# Building an Antibody Interface on a Stress-Response Barrel Domain

## The starting design and how it sits

The target is a stress-response A/B barrel domain-containing protein from a Myxococcales bacterium. The binder is an antibody Fv, a VH paired with a VL. Every pose and every ranking below comes from structure prediction; none has been measured. Residues are numbered sequentially along each chain.

Target: MTVARVVLIKLKPELVGRAGRAALAADIRGALEGEPGLSRLAVELPADADAERSWDLSVRLELPSLDAFERLAARERYKALFEVVVPERAVVVKAWSFSPA

Starting design: VH: QVQLVQSGAEVKETGESLNISCKVSGNNFIAHEYSWVRQMPGNGLEWMGRIYPYRGNTNYRPSFQGHVTISADKSTSTAYLQWRSLKASDTAMYYCARRGGSFTPTEMILVGLDIWGQGTMVTVSS VL: EIVMTQSPLTLPVTPGAPASISCRSSQSQGPGGRPLLVDWYLQKPGQSPQLLIYLNSNRFSGVPDRFSGSGSGTDFTLKISRVEAEDVGVYYCMQLGKTNDFGQGTRLEIK

Predicted structure:
Amino acid sequence: MTVARVVLIKLKPELVGRAGRAALAADIRGALEGEPGLSRLAVELPADADAERSWDLSVRLELPSLDAFERLAARERYKALFEVVVPERAVVVKAWSFSPA
Amino acid sequence: QVQLVQSGAEVKETGESLNISCKVSGNNFIAHEYSWVRQMPGNGLEWMGRIYPYRGNTNYRPSFQGHVTISADKSTSTAYLQWRSLKASDTAMYYCARRGGSFTPTEMILVGLDIWGQGTMVTVSS
Amino acid sequence: EIVMTQSPLTLPVTPGAPASISCRSSQSQGPGGRPLLVDWYLQKPGQSPQLLIYLNSNRFSGVPDRFSGSGSGTDFTLKISRVEAEDVGVYYCMQLGKTNDFGQGTRLEIK
């Protein structure tokens, strides 16, 4: 069953803005684009005022299964991204996996 | 158990250089930011600056920019606060502090300066 | 830089009574036009500071539930519902931003 991993990132106050968003987005793409098993990667900016007040980046990963996500999450590049790079930049991260209804 | 252990007290003269250290144990050093905080005798707390050890980038309060250097050594899990030329007004207690996080499978939240070193007293005589 | 102004600077309290410490910022918004984020710290006599409240209202692990934080805009408050002898010390608010900015401190004393 295909899954979507959804990640919402609120940057630390000192990094909020176009430059901080672009830098982390580039790091996320650099770590995840081209990874085996990842069928889609979207890294997106807040599009309206409500999102702007709450979040700096939205990340959506699409994978063929939860097992595929677990294999991706075990890779060193993924771990470095979400255990070091993102926590260094973020004040809040929310993340969940979803399946088709 | 996370610990921040600072180097011992220093007695110096104006114009001398100084490097004080903050050794971190019990966590992943590069996954956290570290701040230095000054407390002059009889006064409140004053944030001086921070470092993100993974890439080594820093931010300073403008009044400390150019007077001190904050650095980190990833191989020894140690943060540093350095002066090239001490002033009498540098007489103070200096704390290092880690900015921690709360981690669950579905969220990470920054918690603030959750672990502090014991402090390093620096006395600068003219 | 944001100036954080605490009041009162000295707070004598009868044991068991409530206490309230105020922190006012020089501006209502931080980077990106977002609400300010404020932590609260306690420095007991002869000790390093310790975290009490983070991100305006979250109680840090191990902090008694008699401590609570609140606030928005420019006004932030730390409350202690029933002061105990172990609560003696200096309380600091700290704003998180491009710089981290401490208030000047509030000394809580038992009278």

The third heavy-chain loop, CDR-H3, lies along a target strand. VH Thr106, Met108 and Leu110 form backbone-to-backbone hydrogen bonds with target Ala95, Val93 and Val91, while VH Glu107 forms a salt bridge with target Lys94. Around this core, charges pair up: VH Glu33 with target Lys12, VH Arg50 with Glu14, VH Arg55 with Asp27, and VL Arg34 with Asp56. VL Pro31 and Leu37 rest against target Pro13.

## The first loops of VH and VL

The first design combines VH Asn28Arg with VL Pro31Asp. Asn28 only grazes target Val84, and Pro31 lies against Pro13. The pair brings a predicted gain, and both changes are carried forward. Arg28 now forms a salt bridge with target Glu83, and Asp31 touches both Pro13 and Glu14. An arginine beside an acidic residue is a plausible source of the gain, but the two changes are not separated.

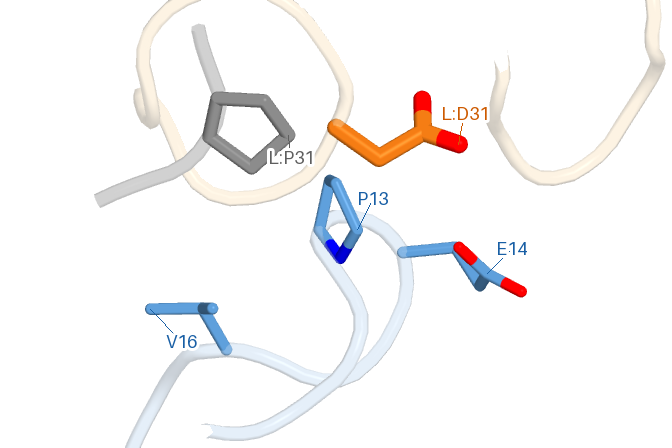
VL Pro31Asp, with the old side chain in gray, the new one in orange and target Pro13, Glu14 and Val16 in blue. In every panel, a dashed line is a polar contact in that particular model; the description keeps to bonds found in a majority of the models.

Next comes a single change, VL Gly30Tyr, at a position with no steady target contact. Computed binding goes up again, and Tyr30 joins the best design so far. Its side chain settles against target Pro13, and VH Tyr52 gains a hydrogen bond to Lys12. Glycine has no side chain to offer, so the new aromatic surface on proline probably helps.

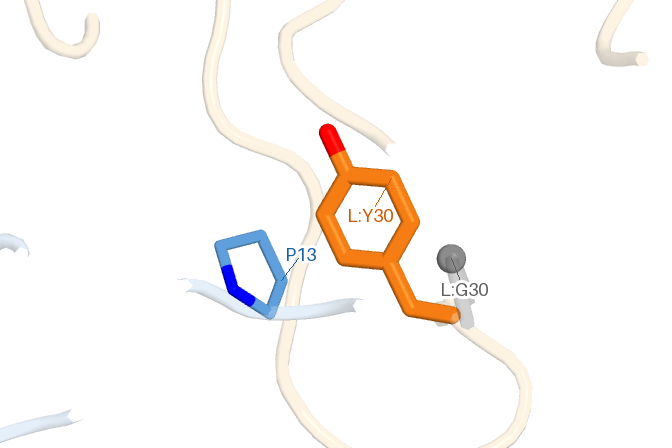
VL Gly30Tyr beside target Pro13.

## From CDR-H1 to the strand-pairing loop

VH Glu33Tyr and Thr106Leu are made together. Glu33 holds its salt bridge with target Lys12; Thr106 pairs with the Ala95 backbone and touches Trp96. The result is a large predicted loss, and neither change is kept. Tyr33 contacts Glu88 instead, and Leu106 keeps the backbone bond but leaves Trp96. Losing the negative charge opposite Lys12 may contribute, though the design cannot say which change matters more.

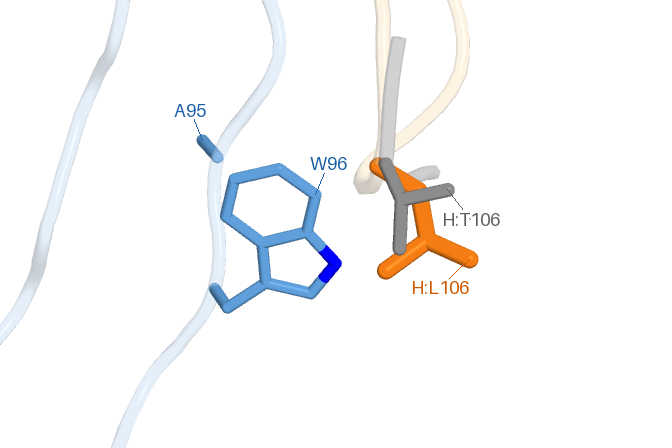
VH Thr106Leu near target Ala95 and Trp96.

Another design pairs VH Arg28Asn, which returns the starting residue, with Ser102Glu. Arg28 bridges to target Glu83, while Ser102 has no steady contact. Computed binding goes down, and the best design so far stands. Neither new residue makes a steady contact. The loss fits the removal of a positive charge facing Glu83, although a part played by Glu102 cannot be excluded.

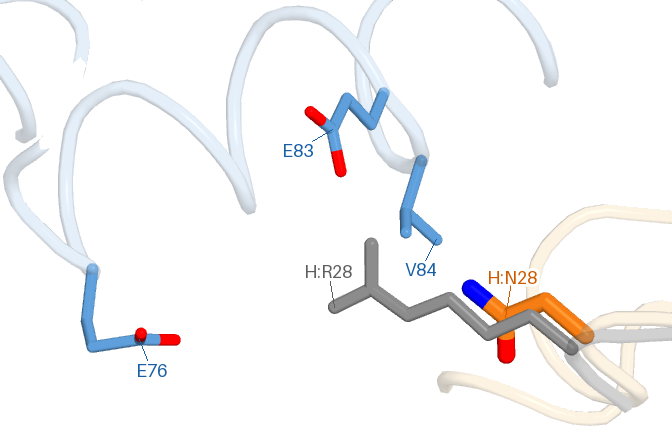
VH Arg28Asn near target Glu76, Glu83 and Val84.

## CDR-H3 and the light-chain rim

Three changes arrive at once: VH Ile109Leu, VL Tyr30Pro and VL Leu96Ile. Ile109 brushes target Val91, Tyr30 lies on Pro13, and Leu96 brushes Pro13. A predicted loss follows, and none of the three is adopted. Leu109 and Ile96 still make only light contact, but Pro30 makes none that is steady, and VH Ile30 loses its hold on Val84. The missing aromatic ring at VL 30 is a reasonable suspect, not a proven one.

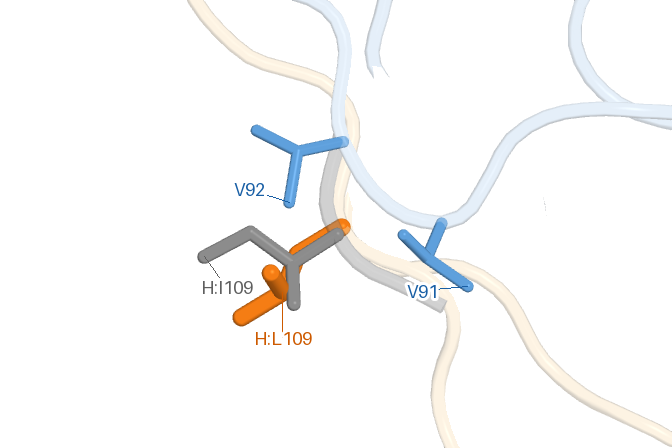
VH Ile109Leu near target Val91 and Val92.

VH Thr106Glu and Leu110Asp put two acids into the strand-pairing loop. Thr106 touches target Trp96, Leu110 rests on Lys12 and Val91, and both pair through their backbones. Computed binding falls steeply, so both changes are dropped. The backbone bonds survive, but Glu106 leaves Trp96 and Asp110 keeps only Val91 as a packing partner. Charged side chains probably suit these largely nonpolar neighbors poorly.

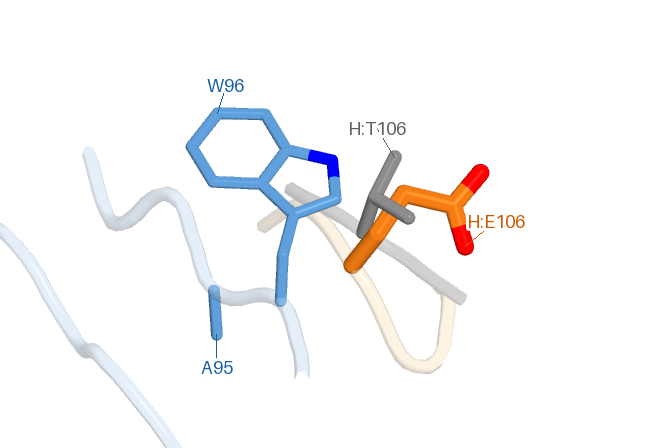
VH Thr106Glu near target Ala95 and Trp96.

## The light-chain side of the groove

VL Leu37Phe, Gly97His and Lys98His are tested as a group. Leu37 sits against target Pro13 and Val91, Gly97 grazes Glu14, and Lys98 lies along Glu14. The outcome is a large predicted loss, and the group is set aside. Both histidines keep roughly the contacts of the residues they replace, whereas Phe37 has no steady contact. The bulkier ring may not fit where leucine did, but the three changes are not isolated.

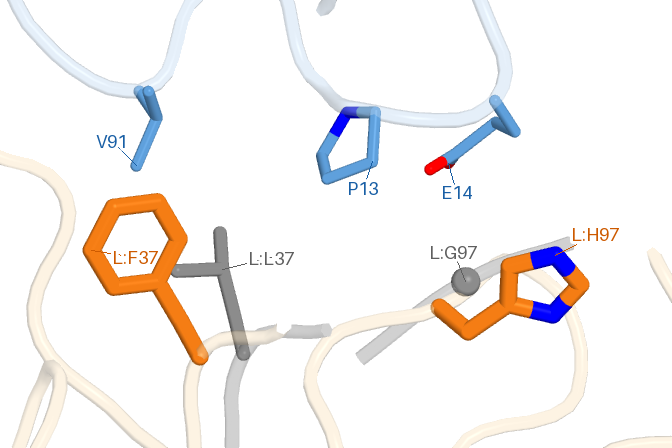
VL Leu37Phe and Gly97His near target Pro13, Glu14 and Val91.

VH Thr106Ser is joined by VL Lys98Thr. Thr106 has its backbone bond to target Ala95 and its contact with Trp96; Lys98 lies against Glu14. Predicted binding is essentially unchanged, and the best design so far stays as it was. Ser106 keeps both of threonine's contacts, while Thr98 only skims Glu14. Serine is also small and polar, which may be why the swap is tolerated.

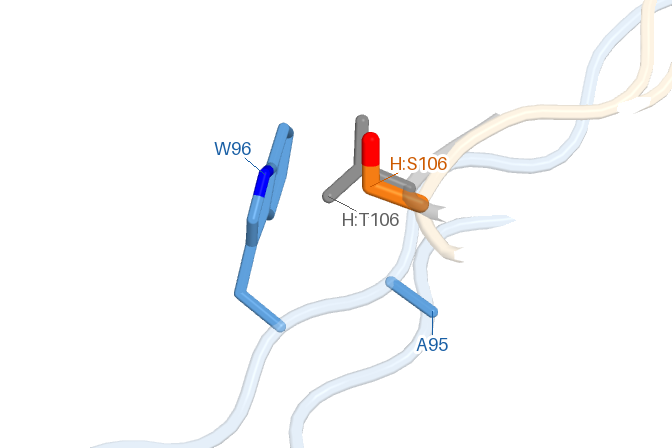
VH Thr106Ser near target Ala95 and Trp96.

## The tip of CDR-H3 and the CDR-H2 tyrosine

VH Phe103Arg stands alone, at a position without a steady target contact. It leaves computed binding about level and is not carried forward. The Arg103 side chain hydrogen-bonds to the backbone of target Glu83, and VH Arg28 adds a salt bridge with Glu76, but VH Glu107 loses its bridge to Lys94. These gains and losses may roughly cancel.

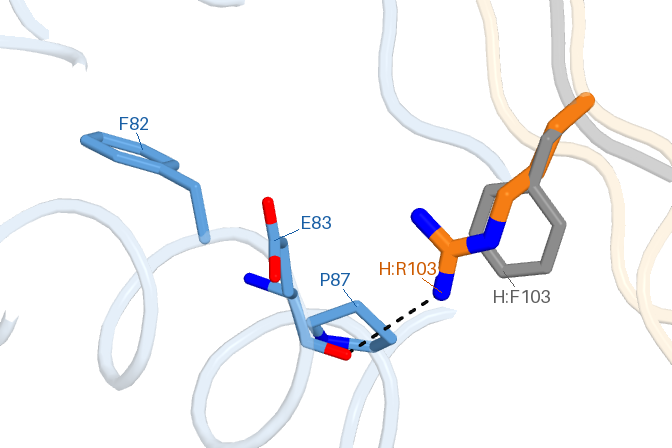
VH Phe103Arg near target Phe82, Glu83 and Pro87.

The next design unites VH Tyr52Phe, VL Arg34Lys and VL Lys98Gly. Tyr52 hydrogen-bonds to target Lys12 and rests on Glu88; Arg34 bridges to Asp56 and bonds to the backbone of Glu52; Lys98 lies against Glu14. There is a large predicted loss, and all three are rejected. Phe52 keeps Glu88 but, without a hydroxyl, cannot hydrogen-bond to Lys12. Lys34 keeps the Glu52 bond but not the Asp56 bridge, and Gly98 hardly reaches Glu14. Fewer polar links are a likely cause, with the shares unknown.

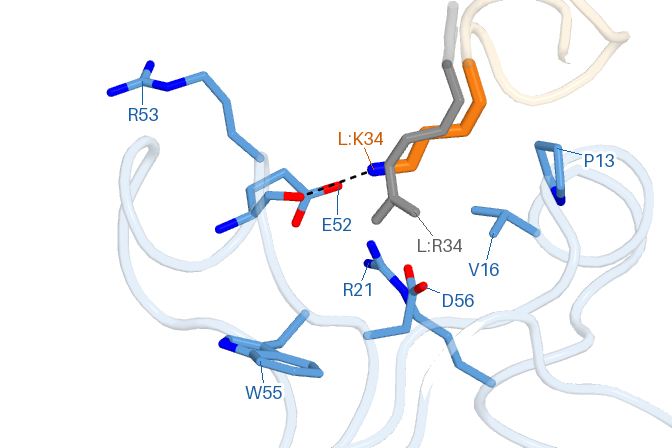
VL Arg34Lys among target residues including Pro13, Val16, Glu52 and Asp56.

VH Tyr52Arg, Thr106Val and Leu110Tyr alter three contact residues together: Tyr52 at target Lys12 and Glu88, Thr106 at Ala95 and Trp96, and Leu110 at Lys12 and Val91. Computed binding drops by a large margin, and the best design so far remains. The model no longer places the antibody with confidence, so no new contacts can be read. An arginine near Lys12 would face like charge, but that is only one possible factor.

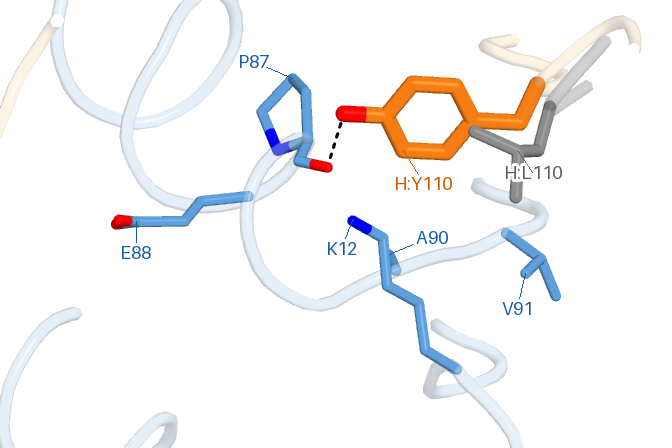
VH Leu110Tyr near target Lys12, Pro87, Glu88, Ala90 and Val91.

## Position 108 and its surroundings

VH Met108Ile is a single change. Met108 touches target Pro87, Ala90 and Val93 and pairs with the Val93 backbone. Here the change costs a great deal of predicted binding, and methionine stays. Ile108 keeps the backbone bond, Pro87 and Val93, losing only Ala90. Contacts this similar do not explain so large a fall.

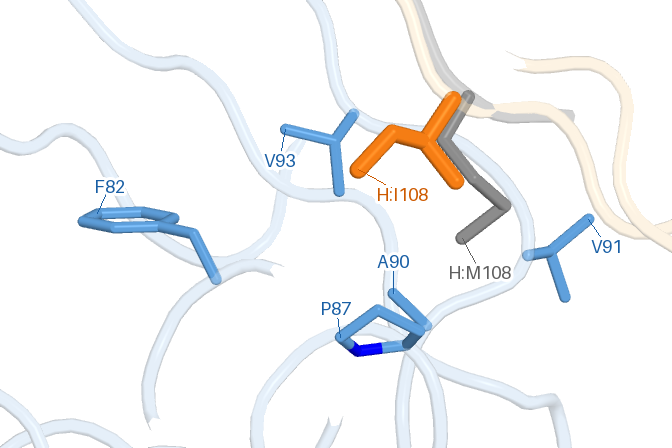
VH Met108Ile near target Phe82, Pro87, Ala90, Val91 and Val93.

VH Arg28Thr, VH Tyr52Leu and VL Leu96Thr follow as a set. Arg28 bridges to target Glu83, Tyr52 bonds to Lys12 and touches Glu88, and Leu96 skims Pro13. Again the predicted loss is large, and nothing is carried over. Thr28 has no steady contact, Leu52 keeps only Glu88, and Thr96 still skims Pro13. Two polar links disappear with the arginine and the tyrosine, a plausible but shared cause.

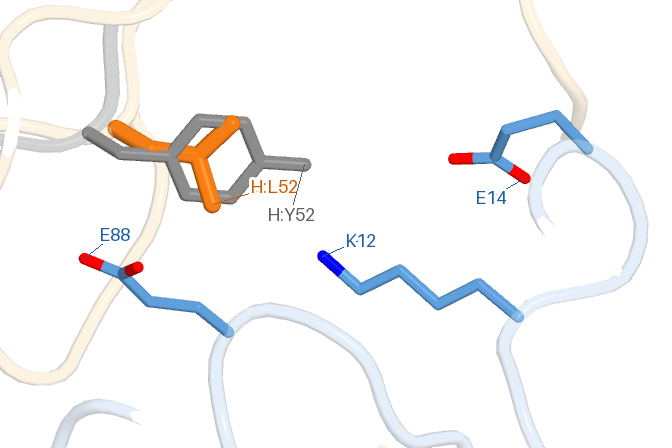
VH Tyr52Leu near target Lys12, Glu14 and Glu88.

VH Glu33Pro, VL Gly32Glu and VL Arg34Asp change the charge pattern. Glu33 pairs with target Lys12, Gly32 grazes Val16, and Arg34 pairs with Asp56. Computed binding goes down sharply, and the three changes are discarded. The whole pose shifts: Pro33 makes no steady contact, Glu32 and Asp34 touch only Val16, and VH Arg55 loses Asp27. An aspartate at VL 34 would repel Asp56 rather than attract it, which may be part of the problem.

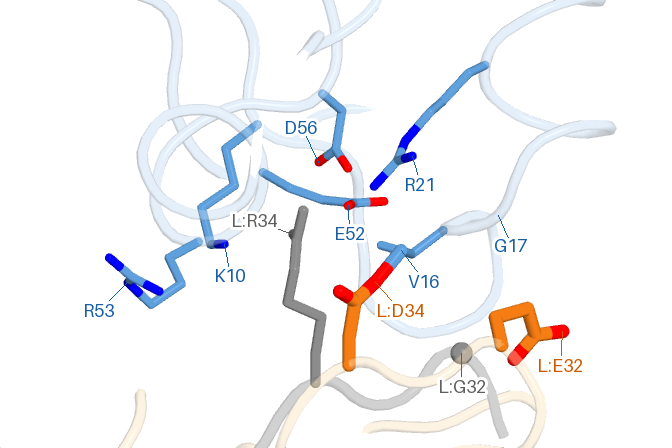
VL Arg34Asp and Gly32Glu among target residues including Val16, Arg21, Glu52 and Asp56.

VH Gly101Arg, Phe103Arg and Met108Ile are now combined. Gly101 and Phe103 have no steady contact, while Met108 covers target Pro87, Ala90 and Val93. This time there is a predicted gain, and all three enter the best design so far. The Arg101 side chain bonds to the backbone of Pro87 and lies against that residue, despite like charge from nearby Lys12. Arg103 bonds to the backbone of Glu83, and Ile108 keeps Pro87 and its backbone bond. The added polar links may offset the cost seen for Ile108 alone, but the contacts do not prove it.

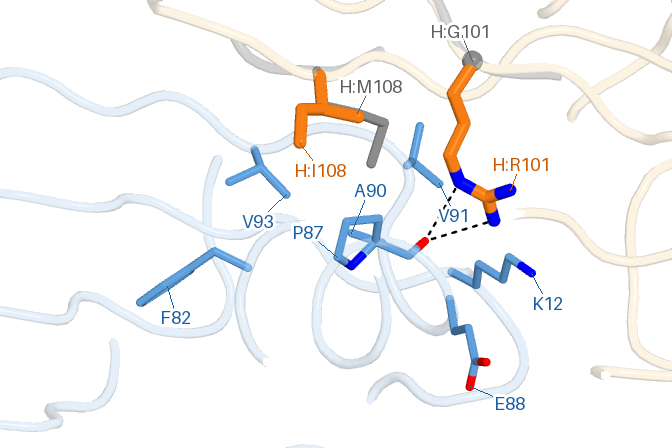
VH Met108Ile and Gly101Arg near target residues including Lys12, Pro87, Ala90 and Val93.

VH Ile30Thr, Thr106Ser and Ile108Arg are introduced together. Ile30 rests on target Val84, Thr106 meets Ala95 and Trp96, and Ile108 lies on Pro87. The set brings a large predicted loss and is turned down. Thr30 touches Val84 only lightly, and Ser106 keeps its contacts. Arg108 retains its backbone bond but leaves Pro87, and Arg103 loses Glu83. A charged side chain is probably a poor replacement for isoleucine against proline, though Thr30 may also contribute.

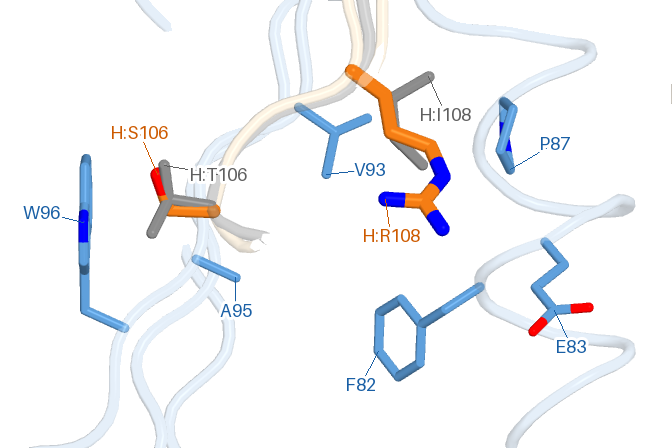
VH Ile108Arg and Thr106Ser near target residues including Glu83, Pro87, Val93 and Trp96.

## Back to CDR-L1

VL Gly32Gln and Leu37Ile form the last design. Gly32 grazes target Val16, and Leu37 rests on Pro13. Predicted binding holds steady, so neither change is adopted. Gln32 now sits against Val16, and Ile37 touches both Pro13 and Val91. Isoleucine is close to leucine in size and greasiness, which fits the flat result.

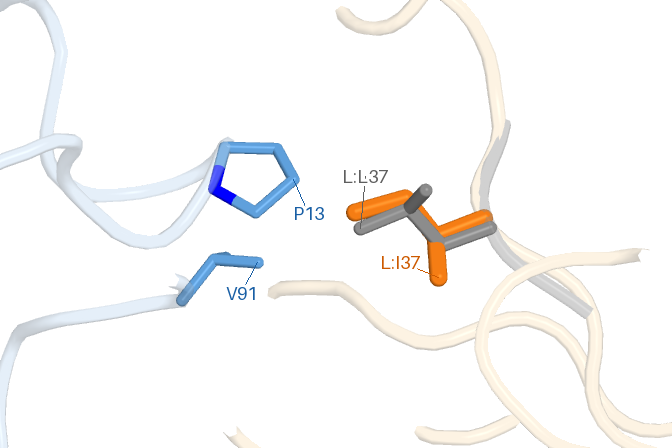
VL Leu37Ile near target Pro13 and Val91.

The overall best is therefore the design that adds VH Gly101Arg, Phe103Arg and Met108Ile to VH Asn28Arg, VL Pro31Asp and VL Gly30Tyr. Its computed binding is far better than the starting design's.

Final design: VH: QVQLVQSGAEVKETGESLNISCKVSGNRFIAHEYSWVRQMPGNGLEWMGRIYPYRGNTNYRPSFQGHVTISADKSTSTAYLQWRSLKASDTAMYYCARRGRSRTPTEIILVGLDIWGQGTMVTVSS VL: EIVMTQSPLTLPVTPGAPASISCRSSQSQYDGGRPLLVDWYLQKPGQSPQLLIYLNSNRFSGVPDRFSGSGSGTDFTLKISRVEAEDVGVYYCMQLGKTNDFGQGTRLEIK

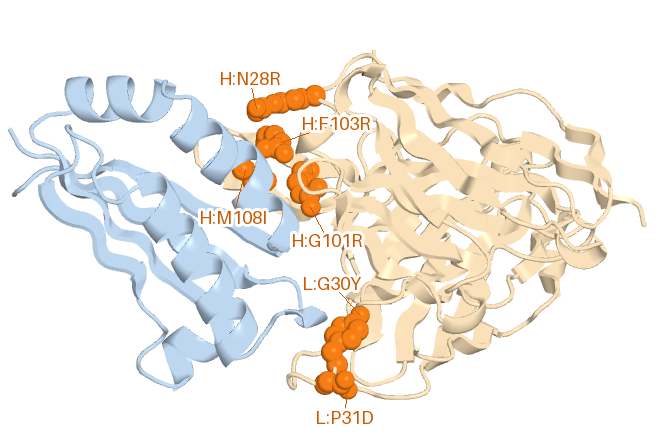
The whole final complex, with the target in pale blue, the binder in pale orange and the side chains that differ from the start as orange spheres.

## What this target wants from a binder

The predictions favor a CDR-H3 that pairs with the target strand through VH 106, 108 and 110. Position 106 suits a small polar residue: threonine works, and serine is tolerated in one pair of changes. Leucine, glutamate and valine there appear only in designs with large losses, always alongside other changes. Leucine is the safe choice at 110. At 108 the context decides: isoleucine is costly alone yet acceptable with Arg101 and Arg103, while arginine appears only in a losing set.

Around that core, charge matching matters. The predictions favor arginine at VH 28 facing target Glu83, glutamate at VH 33 facing Lys12, and arginine at VL 34 facing Asp56. Tyrosine at VH 52 combines a polar link to Lys12 with contact on Glu88; each replacement sits in a failing group, so its own weight remains uncertain. Arginine at VH 103 changes little alone, and arginine at 101 is seen only in combination.

On the light chain, tyrosine at VL 30 has the clearest support, since it helps as a single change. VL 37 accepts leucine or isoleucine, while phenylalanine appears only in a losing group. VL 98 seems more forgiving, as threonine there coincides with no change. What to avoid, on this evidence, is losing or reversing the charges that face target Lys12, Glu83 and Asp56, and placing charged side chains against Trp96 or Pro87 in the strand-pairing loop.